# Side-chain replacements in an antibody Fv against a DSP1-like protein

The target is the high mobility group protein DSP1-like from Rhagoletis.

Target sequence (residues unprefixed): MDPIAPKRSLSAFFWFCNEERSKVKAANPEYGFGDIAKELGRKWSNVDPEVKQRYVLLAEKDKARYDREMTEFKTSGKIPTK

Starting Fv (heavy chain H:, light chain L:, each numbered sequentially): VH: EVQLQESGAELMKPGASVKISCKATGYTITDYFMEWIKQRPGHSLEWIGEINFELEAAYYNEKVKGKVTFTADASSNTAYMQLSSLTSEDSAVYYCARDDGYDDYWGQGTTLTVSS VL: DIELTQSPATLSVTPGDSVSLSCRASQSVSFTLHWYQQKSHESPRLLIKYAKILASGIPSRFSGSGSGTDFTLSINSVETEDFGVYFCQQANNHPFTFGGGTKLDIK

Predicted complex (target, then binder):
Amino acid sequence: MDPIAPKRSLSAFFWFCNEERSKVKAANPEYGFGDIAKELGRKWSNVDPEVKQRYVLLAEKDKARYDREMTEFKTSGKIPTK
Amino acid sequence: EVQLQESGAELMKPGASVKISCKATGYTITDYFMEWIKQRPGHSLEWIGEINFELEAAYYNEKVKGKVTFTADASSNTAYMQLSSLTSEDSAVYYCARDDGYDDYWGQGTTLTVSS
Amino acid sequence: DIELTQSPATLSVTPGDSVSLSCRASQSVSFTLHWYQQKSHESPRLLIKYAKILASGIPSRFSGSGSGTDFTLSINSVETEDFGVYFCQQANNHPFTFGGGTKLDIK
Repeated sequence: MDPIAPKRSLSAFFWFCNEERSKVKAANPEYGFGDIAKELGRKWSNVDPEVKQRYVLLAEKDKARYDREMTEFKTSGKIPTK
Repeated sequence: EVQLQESGAELMKPGASVKISCKATGYTITDYFMEWIKQRPGHSLEWIGEINFELEAAYYNEKVKGKVTFTADASSNTAYMQLSSLTSEDSAVYYCARDDGYDDYWGQGTTLTVSS
Repeated sequence: DIELTQSPATLSVTPGDSVSLSCRASQSVSFTLHWYQQKSHESPRLLIKYAKILASGIPSRFSGSGSGTDFTLSINSVETEDFGVYFCQQANNHPFTFGGGTKLDIK
């Protein structure tokens, strides 16, 4: 059995990107991948601190999920099955 | 089975731009973060940033803000890092690496030499 | 940025000796600290992930311990193939950072 490692948690920035990328694409239909990534970085640099704090909370919850799943994964990988 | 193959060494003049490629085989680049790391001769490793291909988003180390751009081509399963406005400080070996939470896979490194 | 301080900078040992390499973080990185080995003209090689987990294919003479701010890589009975530079890396907070390295010289 090849267990699948847990998906890495997203930072506050990447949670922001997850929610904002479609808006950036819609406002800038000519943008390629690199242009979208740069615009998201610019928007994050200017984000309101209260909005930023919401994404920090999402990131903390996701990190807790990752830590829990990773603990289970390490236990499964270390304990031999018959 | 997982491999990251970087483009070959580059010799560049100050002020130019260069694009380093990282072709993945044995997995789909959209499934993982990709890390980019710089190592100047005789120095430690320096994290440049990471990209999540599914989110079309990248986090850049503040130290490289404005110099580095990550891109990708899903059809060729290849990631790219572009460096602009090259200076001698950009002379280094550049690595791409996949972080899967349990194991790492590293490219062989691309040596960039910037000399006037 | 979280600064990682590795000590000693250089360590000279005889094969068969046991050694400990230190990595200290300027603030807590929880368990999210990794250890790499790099030999001349090679890519880094992952040794230990999440402070304590031995990477695939790494000999059991390598082990890791610590959490928060203090971390240790231990090599029991150093072999001639262990010559190289050892780096720690934190991946708890952006930007991820590496330590300055410890060079292990074999006498």

All structures and binding effects here are computed predictions, not experimental findings.

## H:N52L/H:E54K

In CDR-H2, H:N52 rests against F14 and H:E54 grazes R21. Put simply, the pair is predicted to bind more tightly, and it becomes the incumbent. H:L52 keeps the F14 contact, and leucine probably suits that ring better than an amide. H:K54 makes a backbone hydrogen bond to R21, despite sitting near the like-charged K7. Either replacement could be responsible.

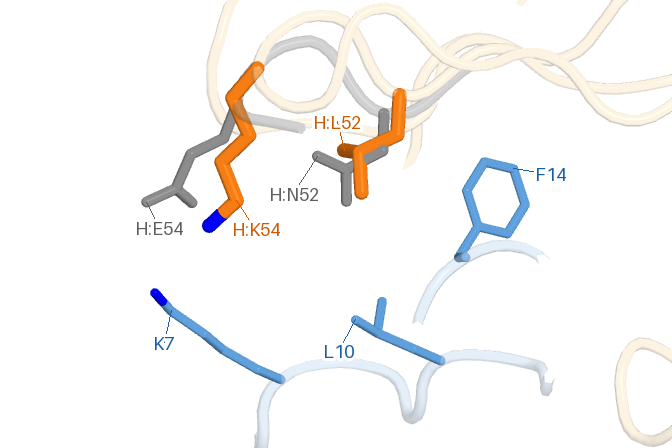
H:N52L/H:E54K near K7, L10 and F14, with old side chains gray, new ones orange and target residues blue. In every panel, a dashed line is a polar contact in that particular model; the text goes by what most predictions agree on, which may be fewer bonds.

## H:F33T/H:A57Q/L:Y50L

H:F33 covers R8, L10 and F14; H:A57 meets F13, F14 and C17; L:Y50 hydrogen-bonds to Y66 and lies against it and M70. Predicted affinity falls far below the incumbent's. No reliable pose emerges, though losing two rings and crowding the alanine site are plausible causes.

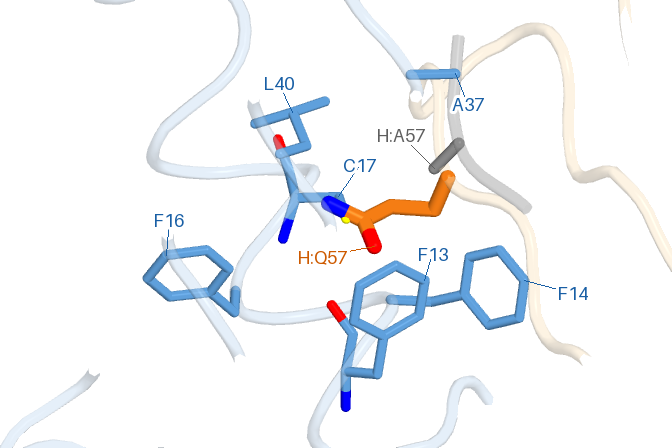
H:A57Q overlaid on the incumbent's pose, near F13, F14 and C17.

## H:F33T/L:Y50E

The same rings, over F14 and Y66 respectively, are replaced with H:A57 intact. Computed affinity drops steeply. H:T33 only brushes R8 and F14, while L:E50 loses the hydrogen bond and M70 and approaches D67. Lost packing and charge repulsion probably both contribute.

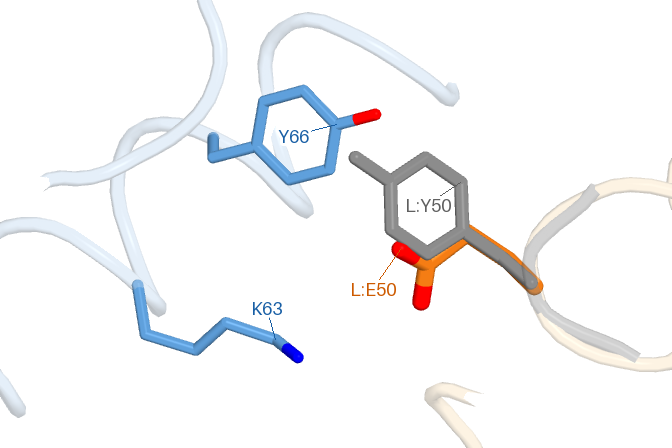
L:Y50E near K63 and Y66, with the old binder overlaid on the new pose.

## H:G101S/L:T32Y/L:H94Y

H:G101 in CDR-H3 skims A5, L:T32 in CDR-L1 has no steady partner, and L:H94 in CDR-L3 touches F14. The modelled grip is far better, making this the incumbent. H:S101 hydrogen-bonds to the P6 backbone, L:Y32 packs against K63 and Y66 and bonds to D67, and L:Y94 bonds to S11. L:S56 also reaches the P80 backbone. Filling underused positions probably helps, though no replacement earns individual credit.

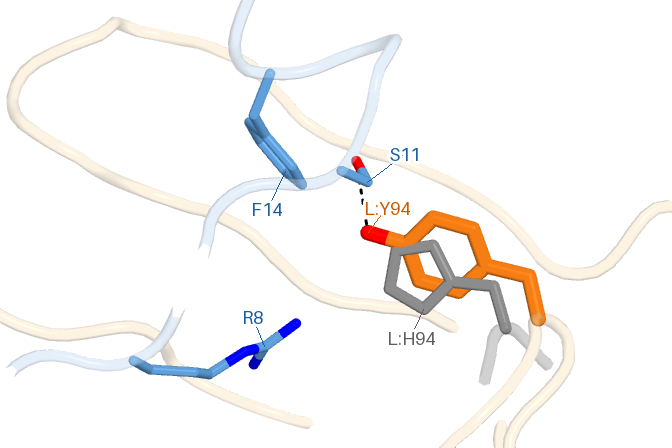
L:H94Y beside R8, S11 and F14.

## H:L55F/H:E56D

H:L55 touches F14 and N18. H:E56 forms salt bridges with R21 and K25, packs against the target's F33 and I36, and bonds backbone to backbone with A37. The prediction flags a large affinity loss. H:F55 adds L10 and H:D56 keeps both bridges, but the A37 bond and contacts with P80 disappear. The shorter acid or bulkier ring may shift the binder.

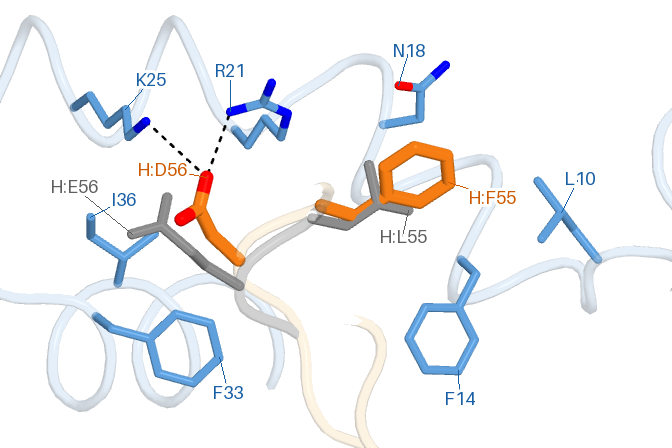
H:L55F/H:E56D among F14, N18, R21, K25 and I36.

## H:Y102S/L:I53T

H:Y102 spans A5, F73, I79 and P80, and L:I53 meets K74 and I79. Together the replacements produce no net change in predicted binding, so the incumbent stays. The smaller residues merely graze F73 and K74, suggesting that this packing contributes little.

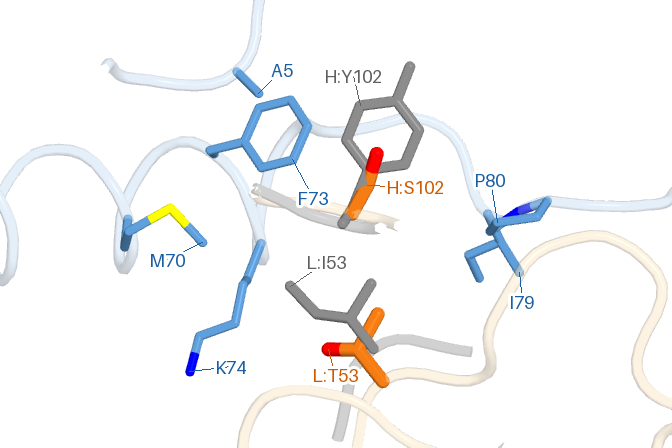
H:Y102S/L:I53T near F73, K74, I79 and P80.

## H:F33Y/H:S101D

H:F33 lies over R8, L10 and F14, and H:S101 bonds to P6. This variant is predicted to stick less tightly. H:Y33 loses L10, H:D101 only packs against A5, and the H:D99 bridge to R8 breaks. The added hydroxyl or charge may disturb the arrangement around R8.

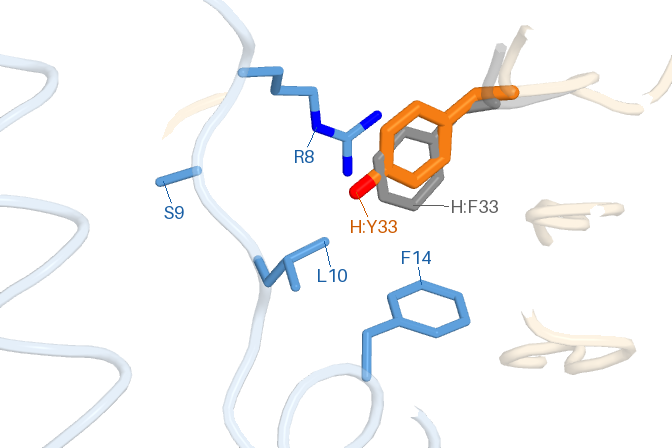
H:F33Y beside R8, L10 and F14.

## H:T30L/H:F53P/H:Y102S

H:T30 has no steady contact, H:F53 leans on the target's F33, and H:Y102 reaches A5 and F73 through P80. Computed affinity stands about level with the incumbent's. H:L30 stays idle, H:S102 keeps only F73, and H:P53 skims F33, which framework H:T71 now touches. Both rings appear dispensable.

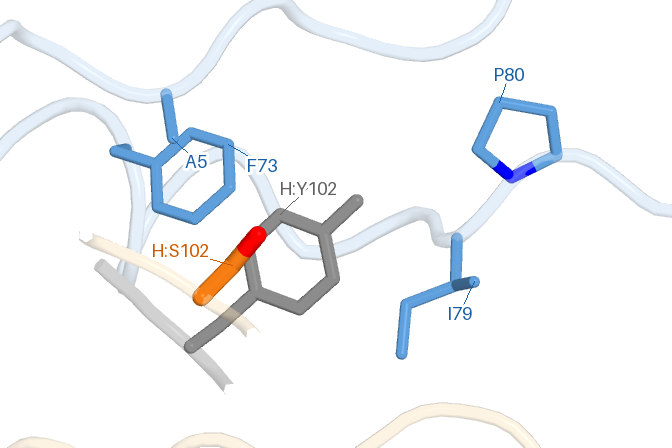
H:Y102S near A5, F73, I79 and P80.

## H:L52I/H:A58S/L:L54I

H:L52 rests on F14, H:A58 grazes F13, F14 and A37, and L:L54 brushes I79. Predicted affinity goes down sharply. No trustworthy pose explains why such conservative replacements cost so much, although isoleucine's branching might fit poorly against F14.

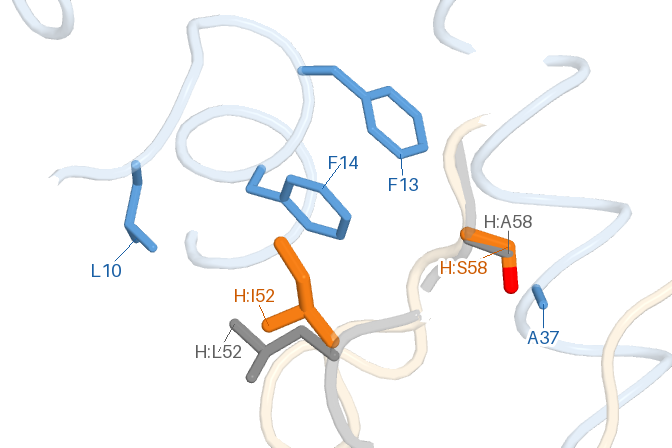
H:L52I/H:A58S overlaid on the incumbent's pose, near F13, F14 and A37.

## H:F33W/H:E56N/L:Y32W

H:F33 covers F14, H:E56 bridges R21 and K25, and L:Y32 bonds to D67. The modelled grip is far worse. The pose is uncertain, but added bulk and the missing negative charge are reasonable suspects.

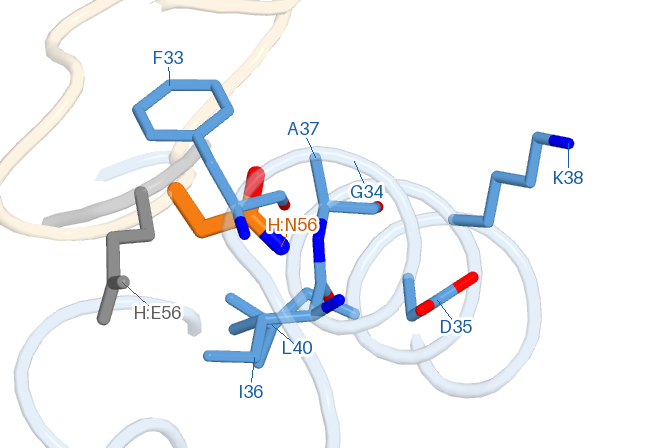
H:E56N overlaid on the incumbent's pose, near the target's F33, I36 and A37.

## H:S101N/L:K52D

H:S101 bonds to P6, while L:K52 has no regular partner. The prediction signals essentially unchanged affinity, and the incumbent remains. H:N101 trades its bond for packing against A5, and L:D52 bridges to K74. R8 loses H:D99 but gains a bond from L:Y94, so gains and losses may cancel.

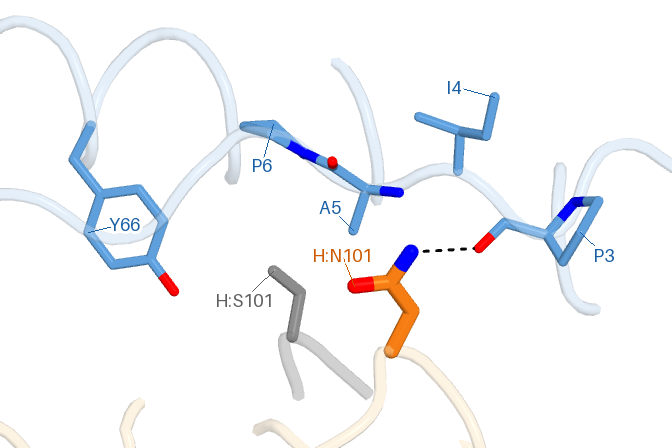
H:S101N near A5 and P6.

## H:E56D/H:A57S/L:F31N

H:E56 pairs with R21 and K25, H:A57 sits against F13, F14 and C17, and L:F31 touches D67. The replacements produce a large predicted loss in binding. No dependable pose results. H:E56D again accompanies a loss, though serine may also be too polar for the alanine's site.

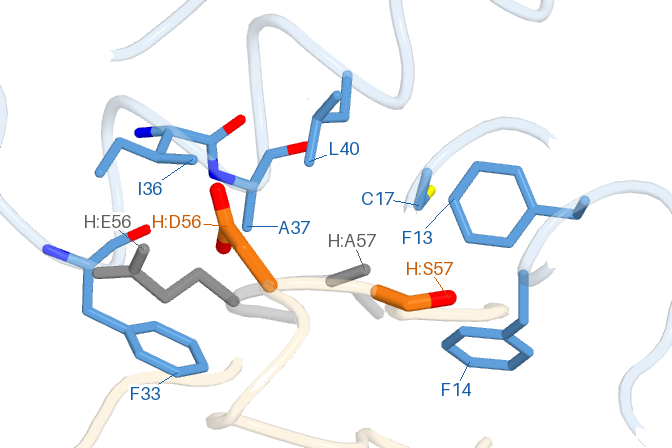
H:E56D/H:A57S overlaid on the incumbent's pose, near F13, F14, C17 and I36.

## H:E56L/L:S56N/L:N92F

Besides the H:E56 bridges to R21 and K25, this variant alters hydrogen bonds from L:S56 to P80 and L:N92 to K63. It is predicted to stick far less tightly. H:L56 still packs against the target's F33 and I36 but loses both bridges and the A37 bond. L:N56 disengages, and L:F92 bonds to K63 through backbone. Packing alone probably cannot replace the glutamate.

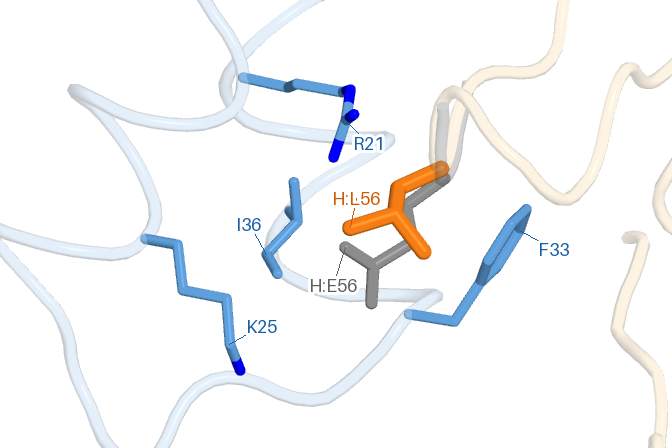
H:E56L among the target's R21, K25, F33 and I36.

## H:A57P/H:A58L/L:Y50P

H:A57 contacts F13, F14 and C17, H:A58 skims the same phenylalanines, and L:Y50 engages Y66 and M70. Expected affinity lies far below the incumbent's. The complex cannot be placed with confidence; the prolines may distort both loops.

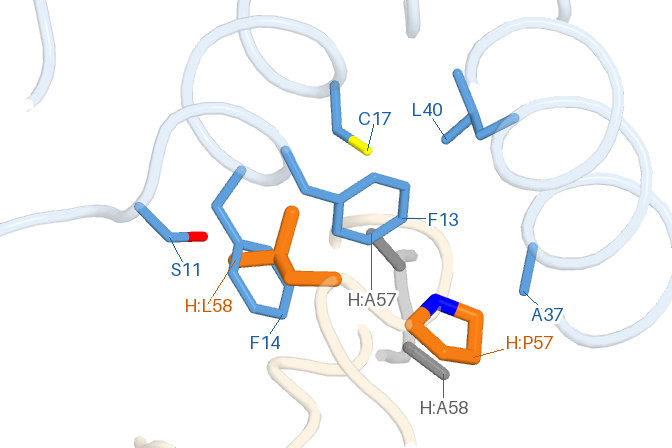
H:A57P/H:A58L overlaid on the incumbent's pose, near F13, F14, C17 and A37.

## L:Y32R/L:I53L

L:Y32 touches K63, Y66 and D67, and L:I53 meets K74 and I79. Predicted affinity holds roughly steady, leaving the incumbent in place. L:R32 forms a salt bridge with D67, perhaps offsetting its lost Y66 contact and closeness to the positive K63. L:L53 keeps only K74.

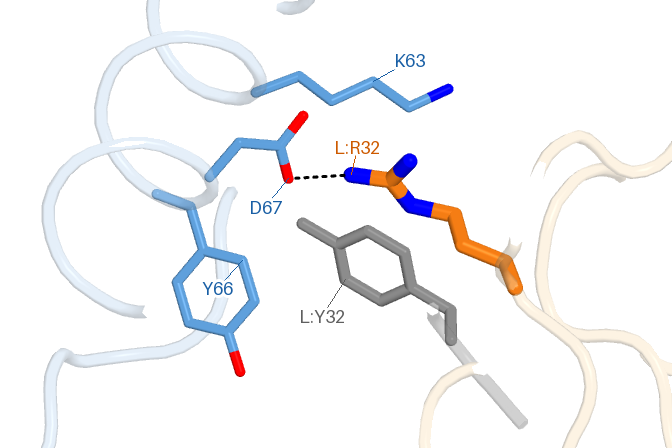
L:Y32R among K63, Y66 and D67.

## H:Y59K/H:Y102I

H:Y59 lies against F13 and F14, and H:Y102 against A5, F73, I79 and P80. The computed grip is worse. H:K59 keeps only F14, H:I102 only F73, and the bonds to A37 and P6 vanish. Since serine was tolerated at H:102, losing the H:Y59 ring is the likelier cause.

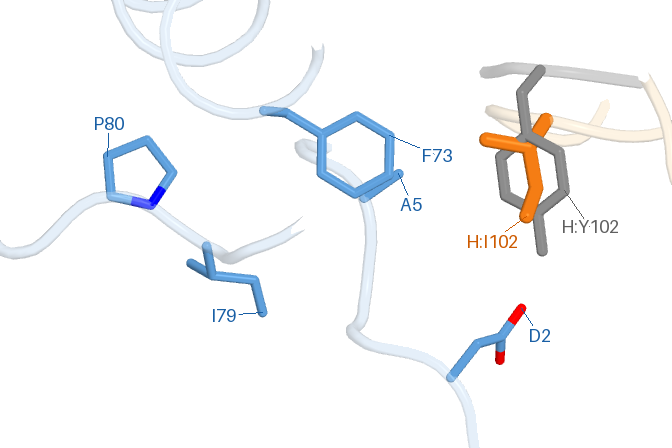
H:Y102I near A5, F73, I79 and P80.

## H:I51R/H:A57Y/L:F31W

H:I51 touches the target's F33, H:A57 faces F13, F14 and C17, and L:F31 rests on D67. The prediction points to a large affinity loss. No credible pose remains, but all three side chains grow, so crowding is plausible.

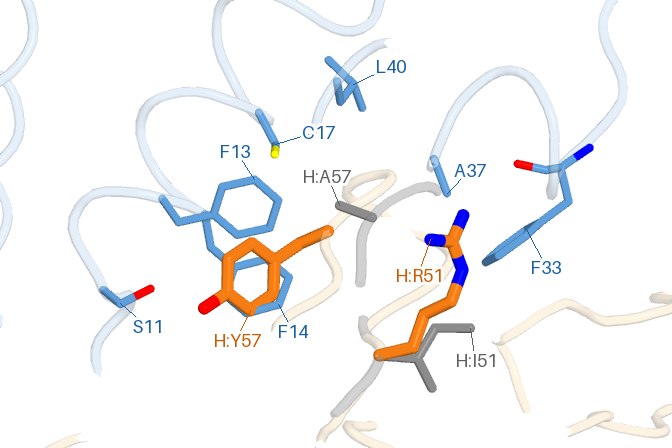
H:I51R/H:A57Y overlaid on the incumbent's pose, near the target's F13, F14, C17 and F33.

## H:F33W/H:E56V/L:F31D

H:F33 covers R8, L10 and F14, H:E56 bridges R21 and K25, and L:F31 meets D67. The replacements bring a steep loss in predicted binding. The pose is unresolved, though valine cannot form salt bridges and aspartate could repel D67.

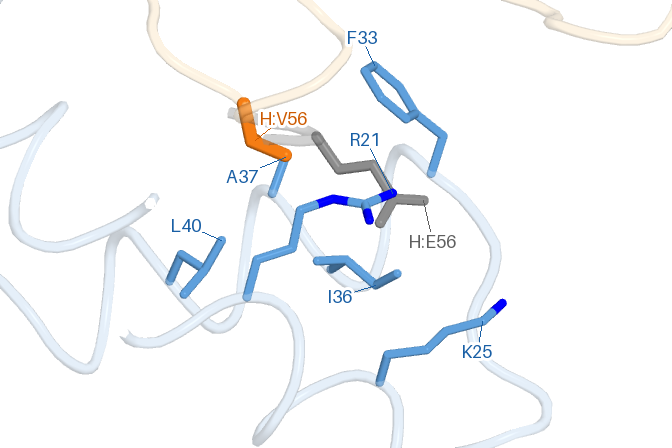
H:E56V overlaid on the incumbent's pose, near R21, K25 and I36.

## What the predictions favor

The best design carries H:N52L/H:E54K/H:G101S/L:T32Y/L:H94Y and is predicted to bind far better than the starting Fv.

Final sequence: VH: EVQLQESGAELMKPGASVKISCKATGYTITDYFMEWIKQRPGHSLEWIGEILFKLEAAYYNEKVKGKVTFTADASSNTAYMQLSSLTSEDSAVYYCARDDSYDDYWGQGTTLTVSS VL: DIELTQSPATLSVTPGDSVSLSCRASQSVSFYLHWYQQKSHESPRLLIKYAKILASGIPSRFSGSGSGTDFTLSINSVETEDFGVYFCQQANNYPFTFGGGTKLDIK

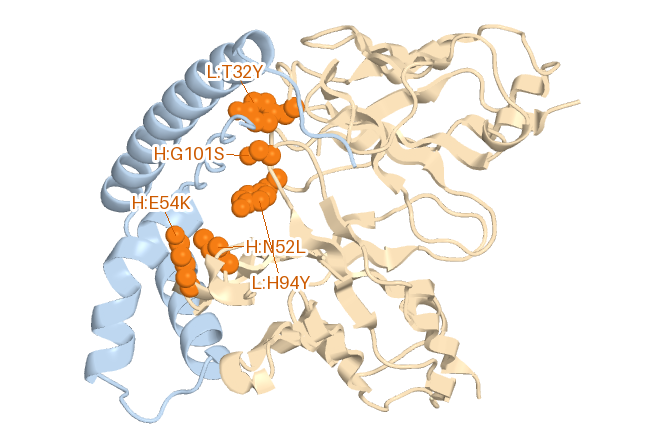
The final complex, target pale blue and binder pale orange, with side chains that differ from the start as orange spheres.

The predictions favor close hydrophobic packing around F13 and F14: phenylalanine at H:33, leucine at H:52, a small alanine at H:57 and tyrosine at H:59. Basic target residues pair with acids, R8 with H:E35, H:E50 and H:D99, and R21 and K25 with H:E56. Around Y66 and D67, the favored partners pack and hydrogen-bond: tyrosine at L:50, and tyrosine or arginine at L:32. H:S101 and L:Y94 add bonds to P6 and S11, while H:53, H:102 and L:53 look permissive.

The predictions argue against bulk at H:57, acids beside D67, and replacing H:F33, H:E56, L:F31 or L:Y50. Since every variant combines replacements, these preferences for individual positions remain inferences.